User: The target is the propanediol/glycerol family dehydratase medium subunit.

Target sequence: MELTNELIEQITRLVVKELNKKAPIINKDDSDNKQYDSIFRDIQKSKRGMNRKEVVIGIGPAFGNVIKKTINDLEHVKVIKEIMAGIEEEGMLPRVIRVNKTSDVAFIGKEAANMSGSGVSIGIQSKGTAIIHQRDLYPLTNLELFPQAPLLTLDIYRQIGKNAARYAKGVQVKPIESKNDFTVRAKYQVKAALMHTRETEFVVTAKNSVDIGLI

Starting nanobody, numbered sequentially along the chain: EVQLLESGGGEVQPGGSLRLSCAASGFTISDQAMSWYRQAPGKQREWVSTIGQFGGLLYAESVKGRFTISRDNAKNTLYLQMSSLRAEDTAVYYCAAQRPGLLGSYGENEEYYLYWGQGTLVTVKP

This is the structural model for those sequences.
Amino acid sequence: MELTNELIEQITRLVVKELNKKAPIINKDDSDNKQYDSIFRDIQKSKRGMNRKEVVIGIGPAFGNVIKKTINDLEHVKVIKEIMAGIEEEGMLPRVIRVNKTSDVAFIGKEAANMSGSGVSIGIQSKGTAIIHQRDLYPLTNLELFPQAPLLTLDIYRQIGKNAARYAKGVQVKPIESKNDFTVRAKYQVKAALMHTRETEFVVTAKNSVDIGLI
Amino acid sequence: EVQLLESGGGEVQPGGSLRLSCAASGFTISDQAMSWYRQAPGKQREWVSTIGQFGGLLYAESVKGRFTISRDNAKNTLYLQMSSLRAEDTAVYYCAAQRPGLLGSYGENEEYYLYWGQGTLVTVKP
């Protein structure tokens, strides 16, 4: 007997719930968690950076607020610090913004690239899926894409920071080797969909990106 | 009360070396990006070097290869080791500390720094 029917029904209920959200839905649990568990604070409306050494990291709407860890349990604060350290190691300047208008990793990355003084960015979803992007690319393309979040380690996030800085400098970059592990993908497939759906609940299409800091 | 106090300035011959210090009190320098700036007479203040929140080192092109920024967390002190000094390095040197609570947002933009020292004069003889 397969557990597939219960899982399919759970996914279907969550998808139907998401599709029926034409009007705002207030989530009481999110309000309570946001008051006591936020690891970031909004500072100001994001503007295009002027420093050519800048590499902007765009985080998704739920990153570090409602969702605090990636799909493989890496703490969001540690992930961001590793990416920033990678950028710094290459002599570039990191900046972090929250992208509120979308939960899609490519559009998060494109928004961050538009804000980035170098024109190069990193986009990251709350589940950990990441992209290296550039202002001159179409939104649904990339310099590098890291779609299998369960395979991303802190060391890989640091390398993502280093590579983004290298693209920004215009030097030769060795793309991070992408491994495809079907058993890991299948194991996390449902959780990834649920985390993405959860983050999408916090998309506000009219809300500007904001610079963020620590609490 | 946050204070930054520079020292180590003085006169030096061309090609010489100096080490500037910036003693910090009222905060822990390892938690924030720190920068050196300089201002020559009649000129705008210019960025010299930054040590980032995670220890990354950045330098203006005019000083790269000649100056080294570092910090000693036990002494809560920022340093600028200057070598191969030139007449154009003559300036008052200032240290600056990143505004608390920023995540990134440092480097050469002065608005990212809240605390500034009084400066120390470096004169490179002609």
């Amino acid at each position: 007997m397969e557990l597939t029917n219960e899982l399919i029904e759970q996914i279907t209920r969550l998808v139907v719930k998401e599709l029926n959200k034409k009007a705002p839905i207030i989530n009481k649990d999110d309000s309570d968690n946001k008051q006591y568990d936020s690891i970031f604070r909004d500072i100001q409306k994001s503007k295009r950076g002027m420093n050519r050494k800048e590499v902007v990291i765009g985080i998704g709407p739920a990153f570090g607020n409602v969702i605090k860890k990636t799909i493989n349990d890496l703490e969001h604060v540690k992930v961001i610090k590793e990416i920033m350290a990678g950028i710094e190691e290459e002599g570039m300047l990191p900046r972090v913004i929250r992208v509120n208008k979308t939960s899609d990793v490519a559009f998060i990355g494109k928004e961050a690239a538009n804000m980035s003084g170098s024109g190069v960015s990193i986009g990251i979803q709350s589940k950990g899926t990441a992209i290296i992007h550039q202002r001159d690319l179409y939104p649904l393309t990339n310099l590098e894409l890291f779609p299998q979040a369960p395979l991303l380690t802190l060391d890989i996030y640091r390398q993502i920071g280093k590579n983004a800085a290298r693209y920004a400098k215009g030097v030769q970059v060795k793309p991070i080797e992408s491994k495809n592990d079907f058993t890991v993908r299948a194991k996390y497939q449902v959780k990834a969909a649920l985390m993405h759906t959860r983050e999408t609940e916090f998309v506000v299409t009219a809300k500007n990106s904001v610079d963020i800091g620590l609490i | 009360e946050v204070q930054l106090l520079e020292s180590g300035g003085g006169e030096v011959q061309p090609g010489g070396s100096l080490r500037l210090s910036c003693a910090a009190s009222g905060f822990t320098i390892s938690d924030q990006a720190m920068s050196w700036y300089r201002q020559a007479p009649g000129k705008q203040r210019e960025w010299v070097s930054t040590i980032g929140q995670f220890g990354g080192l950045l330098y203006a092109e005019s000083v790269k290869g000649r100056f080294t920024i570092s910090r000693d967390n036990a002494k809560n002190t920022l340093y600028l080791q200057m070598s191969s000094l030139r007449a154009e390095d003559t300036a008052v040197y200032y240290c600056a500390a990143q505004r608390p609570g920023l995540l990134g947002s440092y480097g050469e933009n002065e608005e990212y720094y809240l605390y500034w020292g009084q400066g120390t004069l470096v004169t490179v003889k002609p």

Expert: Every structure and binding effect discussed here is inferred by computation, not measured.

User: What do Q53R, F54Y and L58H do in the first trial?

Expert: Predicted affinity falls sharply. In the parent, here the starting design, these CDR2 residues all touch the target: Q53 and F54 make backbone hydrogen bonds to its E88, F54 rests against the helix carrying E88, and L58 meets its G91 and L93. The variant cannot be placed reliably, so its contacts are unknown and no single edit takes the blame.

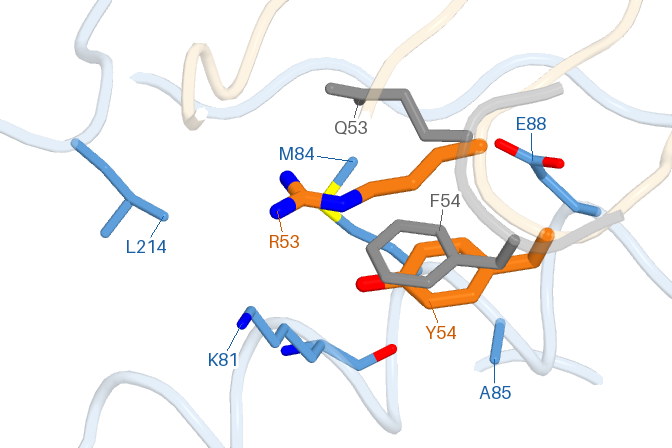
F54Y and Q53R near target K81, M84 and E88, with old side chains gray, new ones orange and target residues blue. Throughout, dashed lines are the polar contacts of just the one model drawn; a bond that most other predictions lack is treated as absent in the text.

User: What about Q53Y, G56K and G104I?

Expert: This is a much poorer predicted binder. The parent's Q53 and G56 both hydrogen-bond to target E88 through the backbone, while G104 in CDR3 grazes target M84 and P94. No dependable arrangement emerges afterward. Replacing glycines may restrict the shapes these loops can adopt.

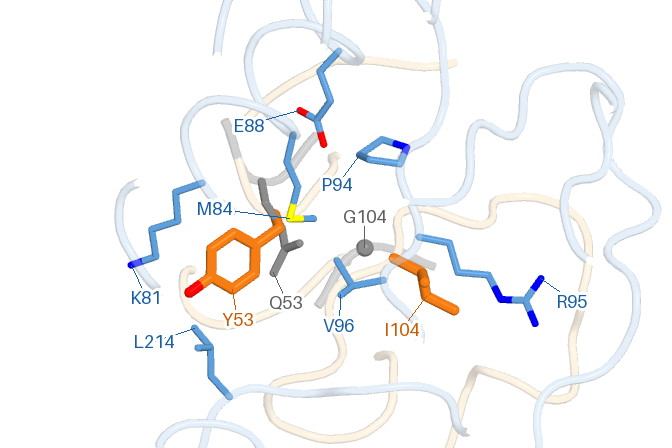
G104I and Q53Y near target M84, E88 and P94.

User: And F54L, G56A and S105D?

Expert: The set is strongly disfavored by the calculation. It removes the ring lying against target K81, M84, A85 and E88, enlarges G56, and puts a charge where S105 pairs its backbone with target P94. Any of these could matter, and the new complex is too uncertain to separate them.

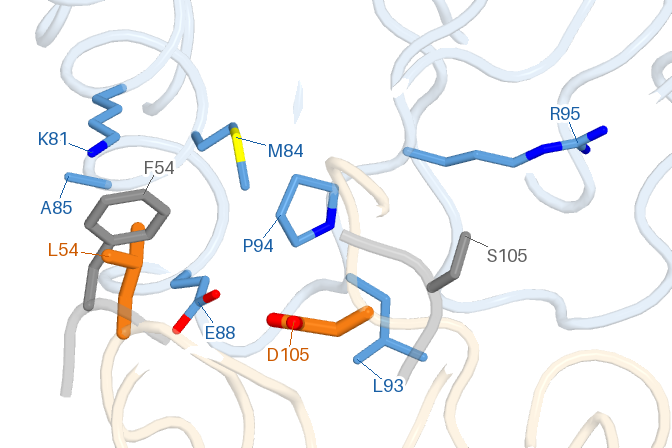
F54L and S105D beside target M84, E88 and P94.

User: How does G52L fare alone?

Expert: Predicted affinity is about level, and the parent stays. In CDR2, G52 only brushes target E88, whereas leucine presses against E88 and L93. The binder shifts, losing Q53's bond to E88, and its Y106 trades target E88 and L93 for R95. The gains and losses plausibly cancel.

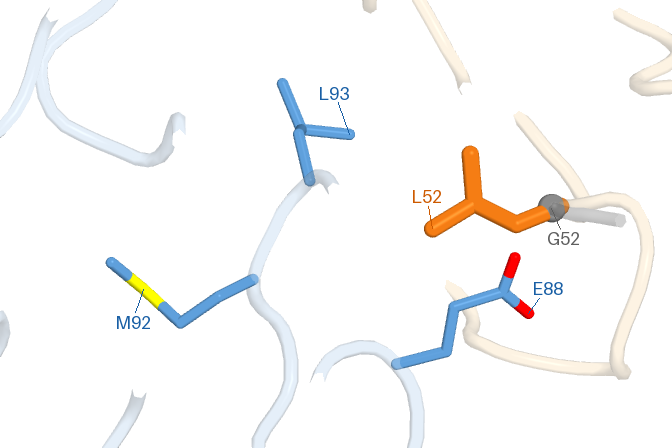
G52L beside target E88, M92 and L93, with the old binder overlaid on the new pose.

User: What happens with L102N, L103S and S105G in CDR3?

Expert: They are computed to be roughly neutral and are not kept. The parent's L103 nestles among target F40, M84, V96 and I212 through L214, but serine merely skims N51 and L93. Binder position 105 loses its backbone bond to target P94, and 102 its faint touch on I43. The nanobody docks differently, and these losses do not explain the unchanged outcome.

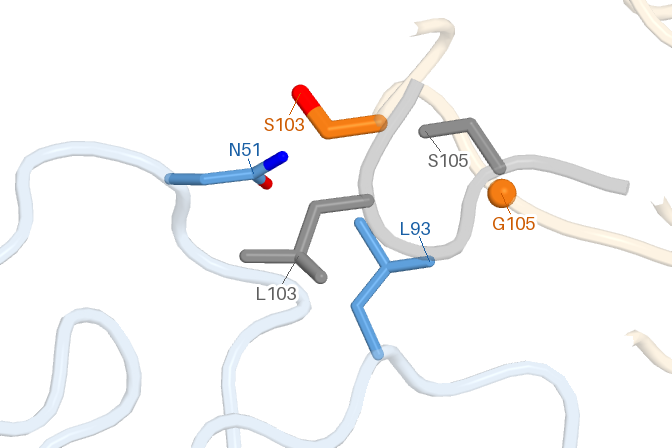
L103S and S105G near target N51 and L93, with the old binder overlaid on the new pose.

User: What of F54V, G56M and Y112N?

Expert: Together they are expected to hurt badly. Valine offers the target helix less surface than F54, and methionine adds bulk where G56 bonds to target E88. Y112 in CDR3 has no stable contact in this parent. That casts suspicion on the CDR2 edits, though the variant has no trustworthy placement to confirm it.

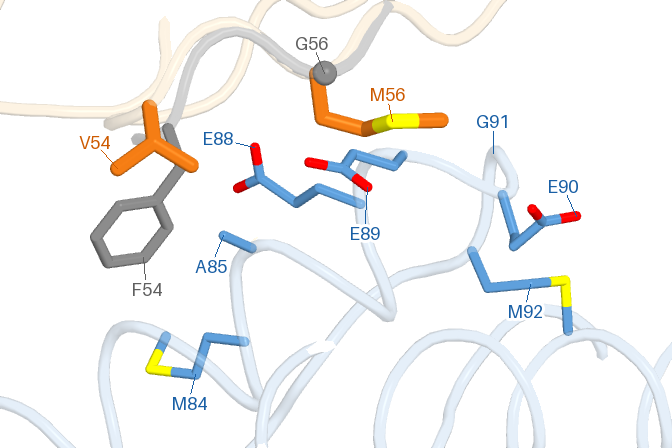
F54V and G56M near target M84, A85 and E88, with the variant overlaid on the earlier pose.

User: What does Y106F do?

Expert: Predicted affinity falls. Y106 in CDR3 lies against target E88, L93 and P94 and hydrogen-bonds to E88. Phenylalanine keeps the ring without the hydroxyl, and the binder's position becomes uncertain. The hydroxyl may therefore help secure this parent's particular arrangement.

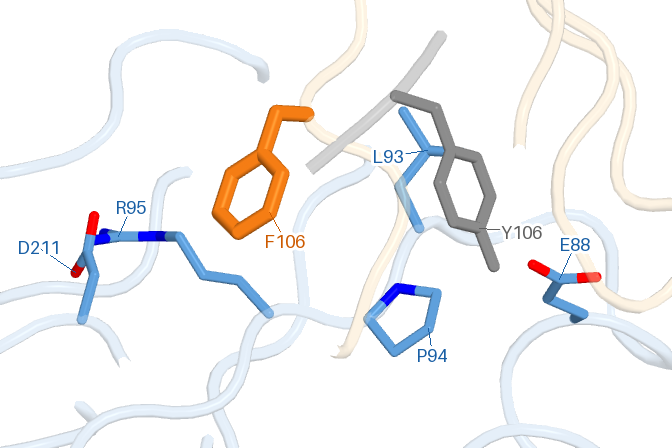
Y106F beside target E88, L93 and P94.

User: How about F54L, G56H and L103F?

Expert: The combination is computed to be highly unfavorable. It alters two CDR2 residues bonded to target E88 and enlarges the side chain in the hydrophobic patch around target F40, M84 and V96. Crowding is possible, but the modelled complex is too doubtful to show it.

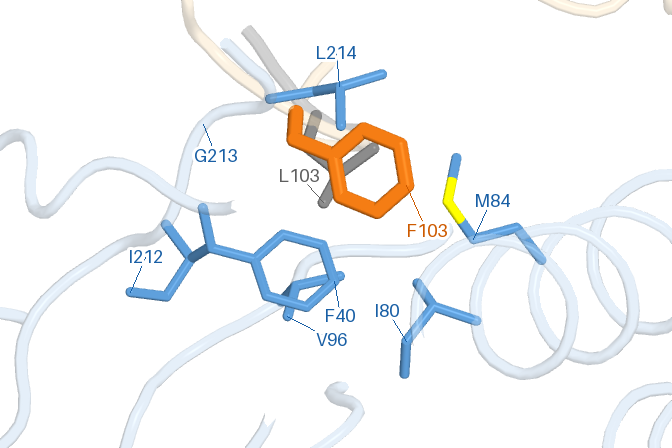
L103F among target F40, M84, V96 and L214.

User: And L58Y?

Expert: This is a far better predicted binder, and it becomes the parent. Tyrosine keeps the CDR2 leucine's contacts with target G91 and L93, adds packing against M92, and hydrogen-bonds to the M92 backbone. A broad ring with a polar tip seems well suited to a target loop offering both nonpolar surface and an accessible backbone.

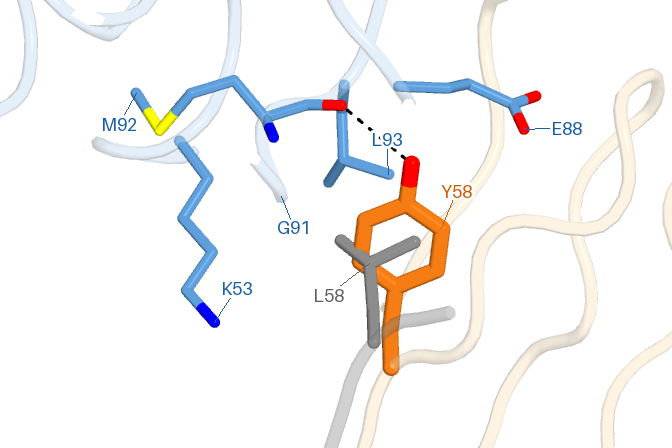
L58Y beside target G91, M92 and L93.

User: With Y58 in place, what do R99Y, Y106N and E108V do?

Expert: Predicted affinity rises, and all three CDR3 edits join the parent. R99 hardly reaches target I43, whereas Y99 settles against I43 and G213, a surface that probably suits a ring better than a charge. N106 gives up the tyrosine's contacts and only grazes target N51, while V108 loses the glutamate's light touch on N51.

The binder also shifts. Its P100 now meets target M84 and L214, G101 switches its backbone bond from target L214 to V96, and L103 leaves target F40 and M84. This rearrangement may be why Y106 can now be spared, although no edit can be credited alone.

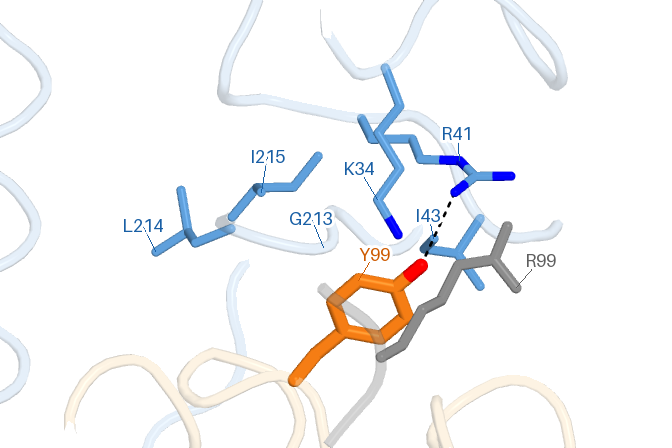
R99Y near target I43 and G213, with the old binder overlaid on the new pose.

User: What does Q53S do to this parent?

Expert: It is expected to hurt. Q53 has a backbone hydrogen bond to target E88, but serine scarcely contacts that residue. The binder moves, and its P100 comes away from target M84. The side chain may thus help position the loop even when the backbone makes the bond.

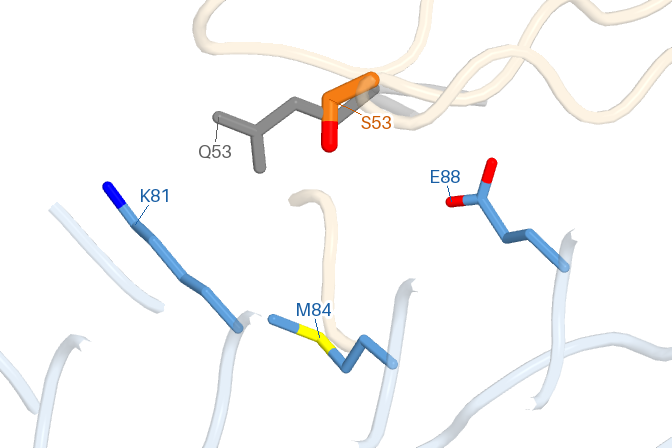
Q53S near target K81, M84 and E88.

User: What about N106F?

Expert: Predicted affinity falls steeply. The ring only exchanges a faint contact with target N51 for one with P94. Binder G101 and L103 regain their earlier contacts with target L214 and M84, but Y99 loses target G213, and P100 loses M84 and L214. The cost seems to come from displacing CDR3.

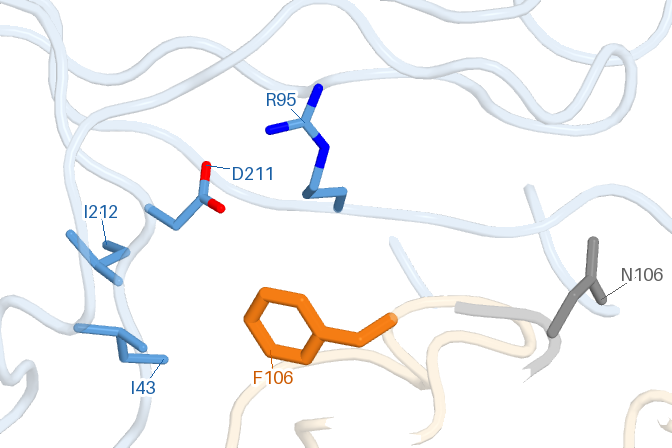
N106F with target I43, R95 and D211, with the old binder overlaid on the new pose.

User: And Y99P?

Expert: The calculation strongly disfavors it. Tyrosine's packing against target I43 and G213 disappears, and proline makes no lasting contact. As the binder shifts, P100 loses its packing and G101 its bond to target V96, despite gains at binder L103 and V108. Both the missing aromatic ring and proline's constrained backbone could contribute.

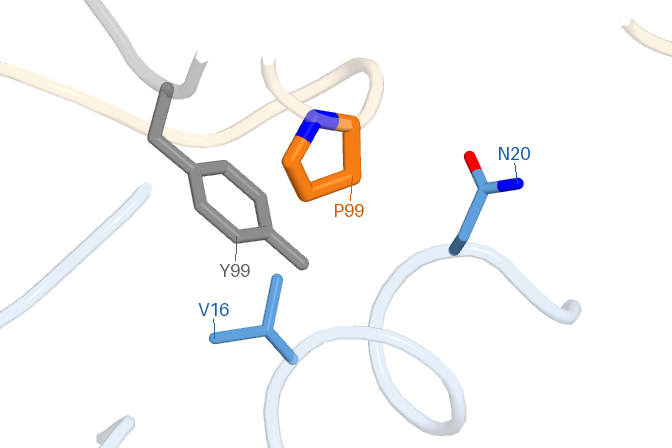
Y99P with target V16 and N20, with the old binder overlaid on the new pose.

User: How does P100I fare?

Expert: It makes a much poorer predicted binder. Isoleucine retains target M84 and L214, adds K81, and forms a backbone bond with L214, so local contacts do not explain the result. Elsewhere, binder L102 and Y112 gain contacts, but Q53 loses its bond to target E88, and E111 and Y112 stop packing against target Q44 and D211, respectively. Proline's rigidity may support the wider interface.

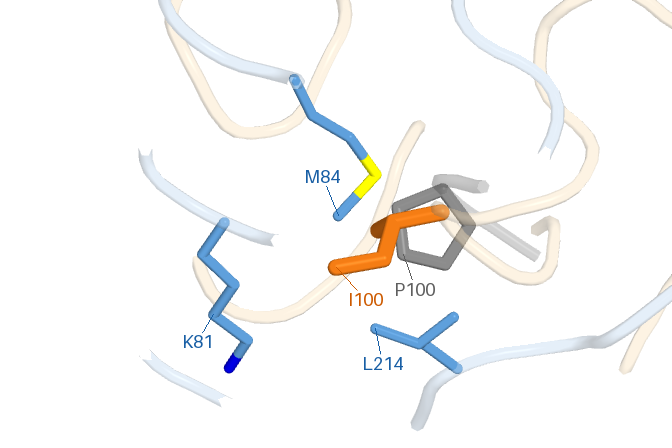
P100I beside target K81, M84 and L214.

User: What if Q53N, Y99P and N106F come together?

Expert: They are computed to be very unfavorable. The parent's Q53 bonds to target E88, Y99 covers I43 and G213, and N106 brushes N51, while the variant has no credible docking. Y99P and N106F are each costly alone, so this trial says little about Q53N.

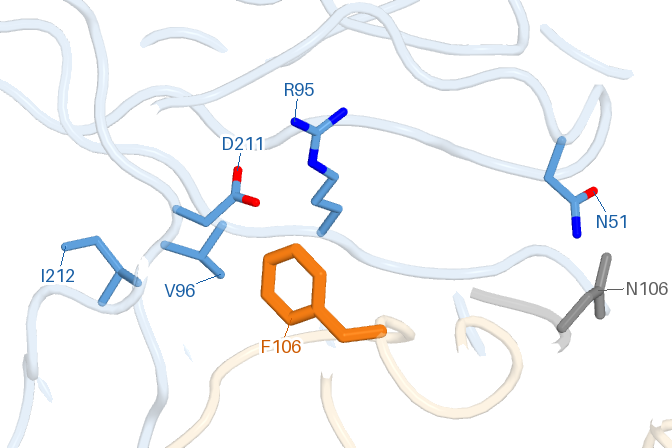
N106F near target N51, R95 and D211, with the variant overlaid on the earlier pose.

User: What does G104W do?

Expert: It is expected to hurt greatly. Glycine lightly touches target N51 and L93, while tryptophan lies against L93 and P94. The binder shifts, and its L102 and L103 gain contacts, but Y99 leaves target G213 and P100 leaves M84 and L214. Accommodating the large ring appears to sacrifice more useful packing.

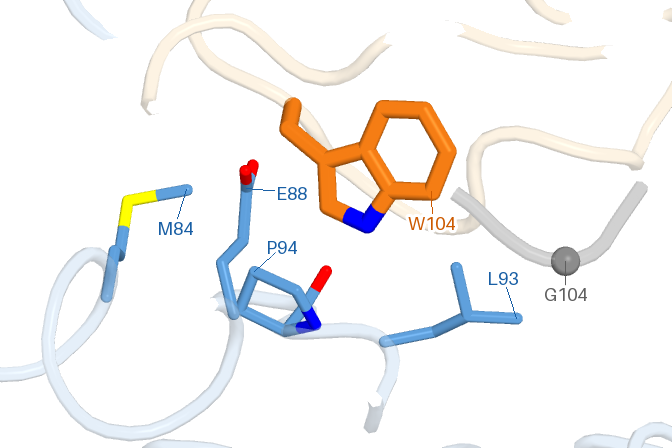
G104W near target L93 and P94, with the old binder overlaid on the new pose.

User: Which design is best overall, and what does this target want?

Expert: The best carries L58Y, R99Y, Y106N and E108V. It is a far better predicted binder than the start, with a confidently modelled interface.

Final sequence: EVQLLESGGGEVQPGGSLRLSCAASGFTISDQAMSWYRQAPGKQREWVSTIGQFGGLYYAESVKGRFTISRDNAKNTLYLQMSSLRAEDTAVYYCAAQYPGLLGSNGVNEEYYLYWGQGTLVTVKP

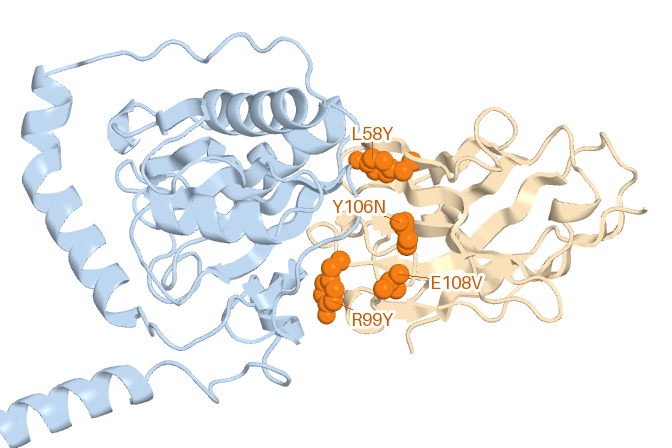
The whole final complex, with the target pale blue, the binder pale orange and side chains differing from the start as orange spheres.

In CDR2, the predictions favor backbone hydrogen bonds from Q53, F54, G55 and G56 to target E88, with the F54 ring against the helix. Tyrosine at binder position 58, packing along target G91 to L93 and bonding to the M92 backbone, is the clearest single gain.

In CDR3, they favor an aromatic Y99 on target I43 and G213, a rigid P100 on M84 and L214, and G101 paired with the V96 backbone. Nonpolar L102 covers target I43, D211 and I212, and L103 covers L93 and P94. Polar N109 bonds to target Q44, and Y112 to R95 and D211.

In this arrangement, the predictions disfavor serine at binder position 53, proline at 99, isoleucine at 100, and bulky rings at 104 or 106. Replacing F54 or G56 also looks risky, though those edits appear only in combinations. Added contact seems to help only when the CDR2 bonds to target E88 and the packing of binder Y99 and P100 are not given up for it.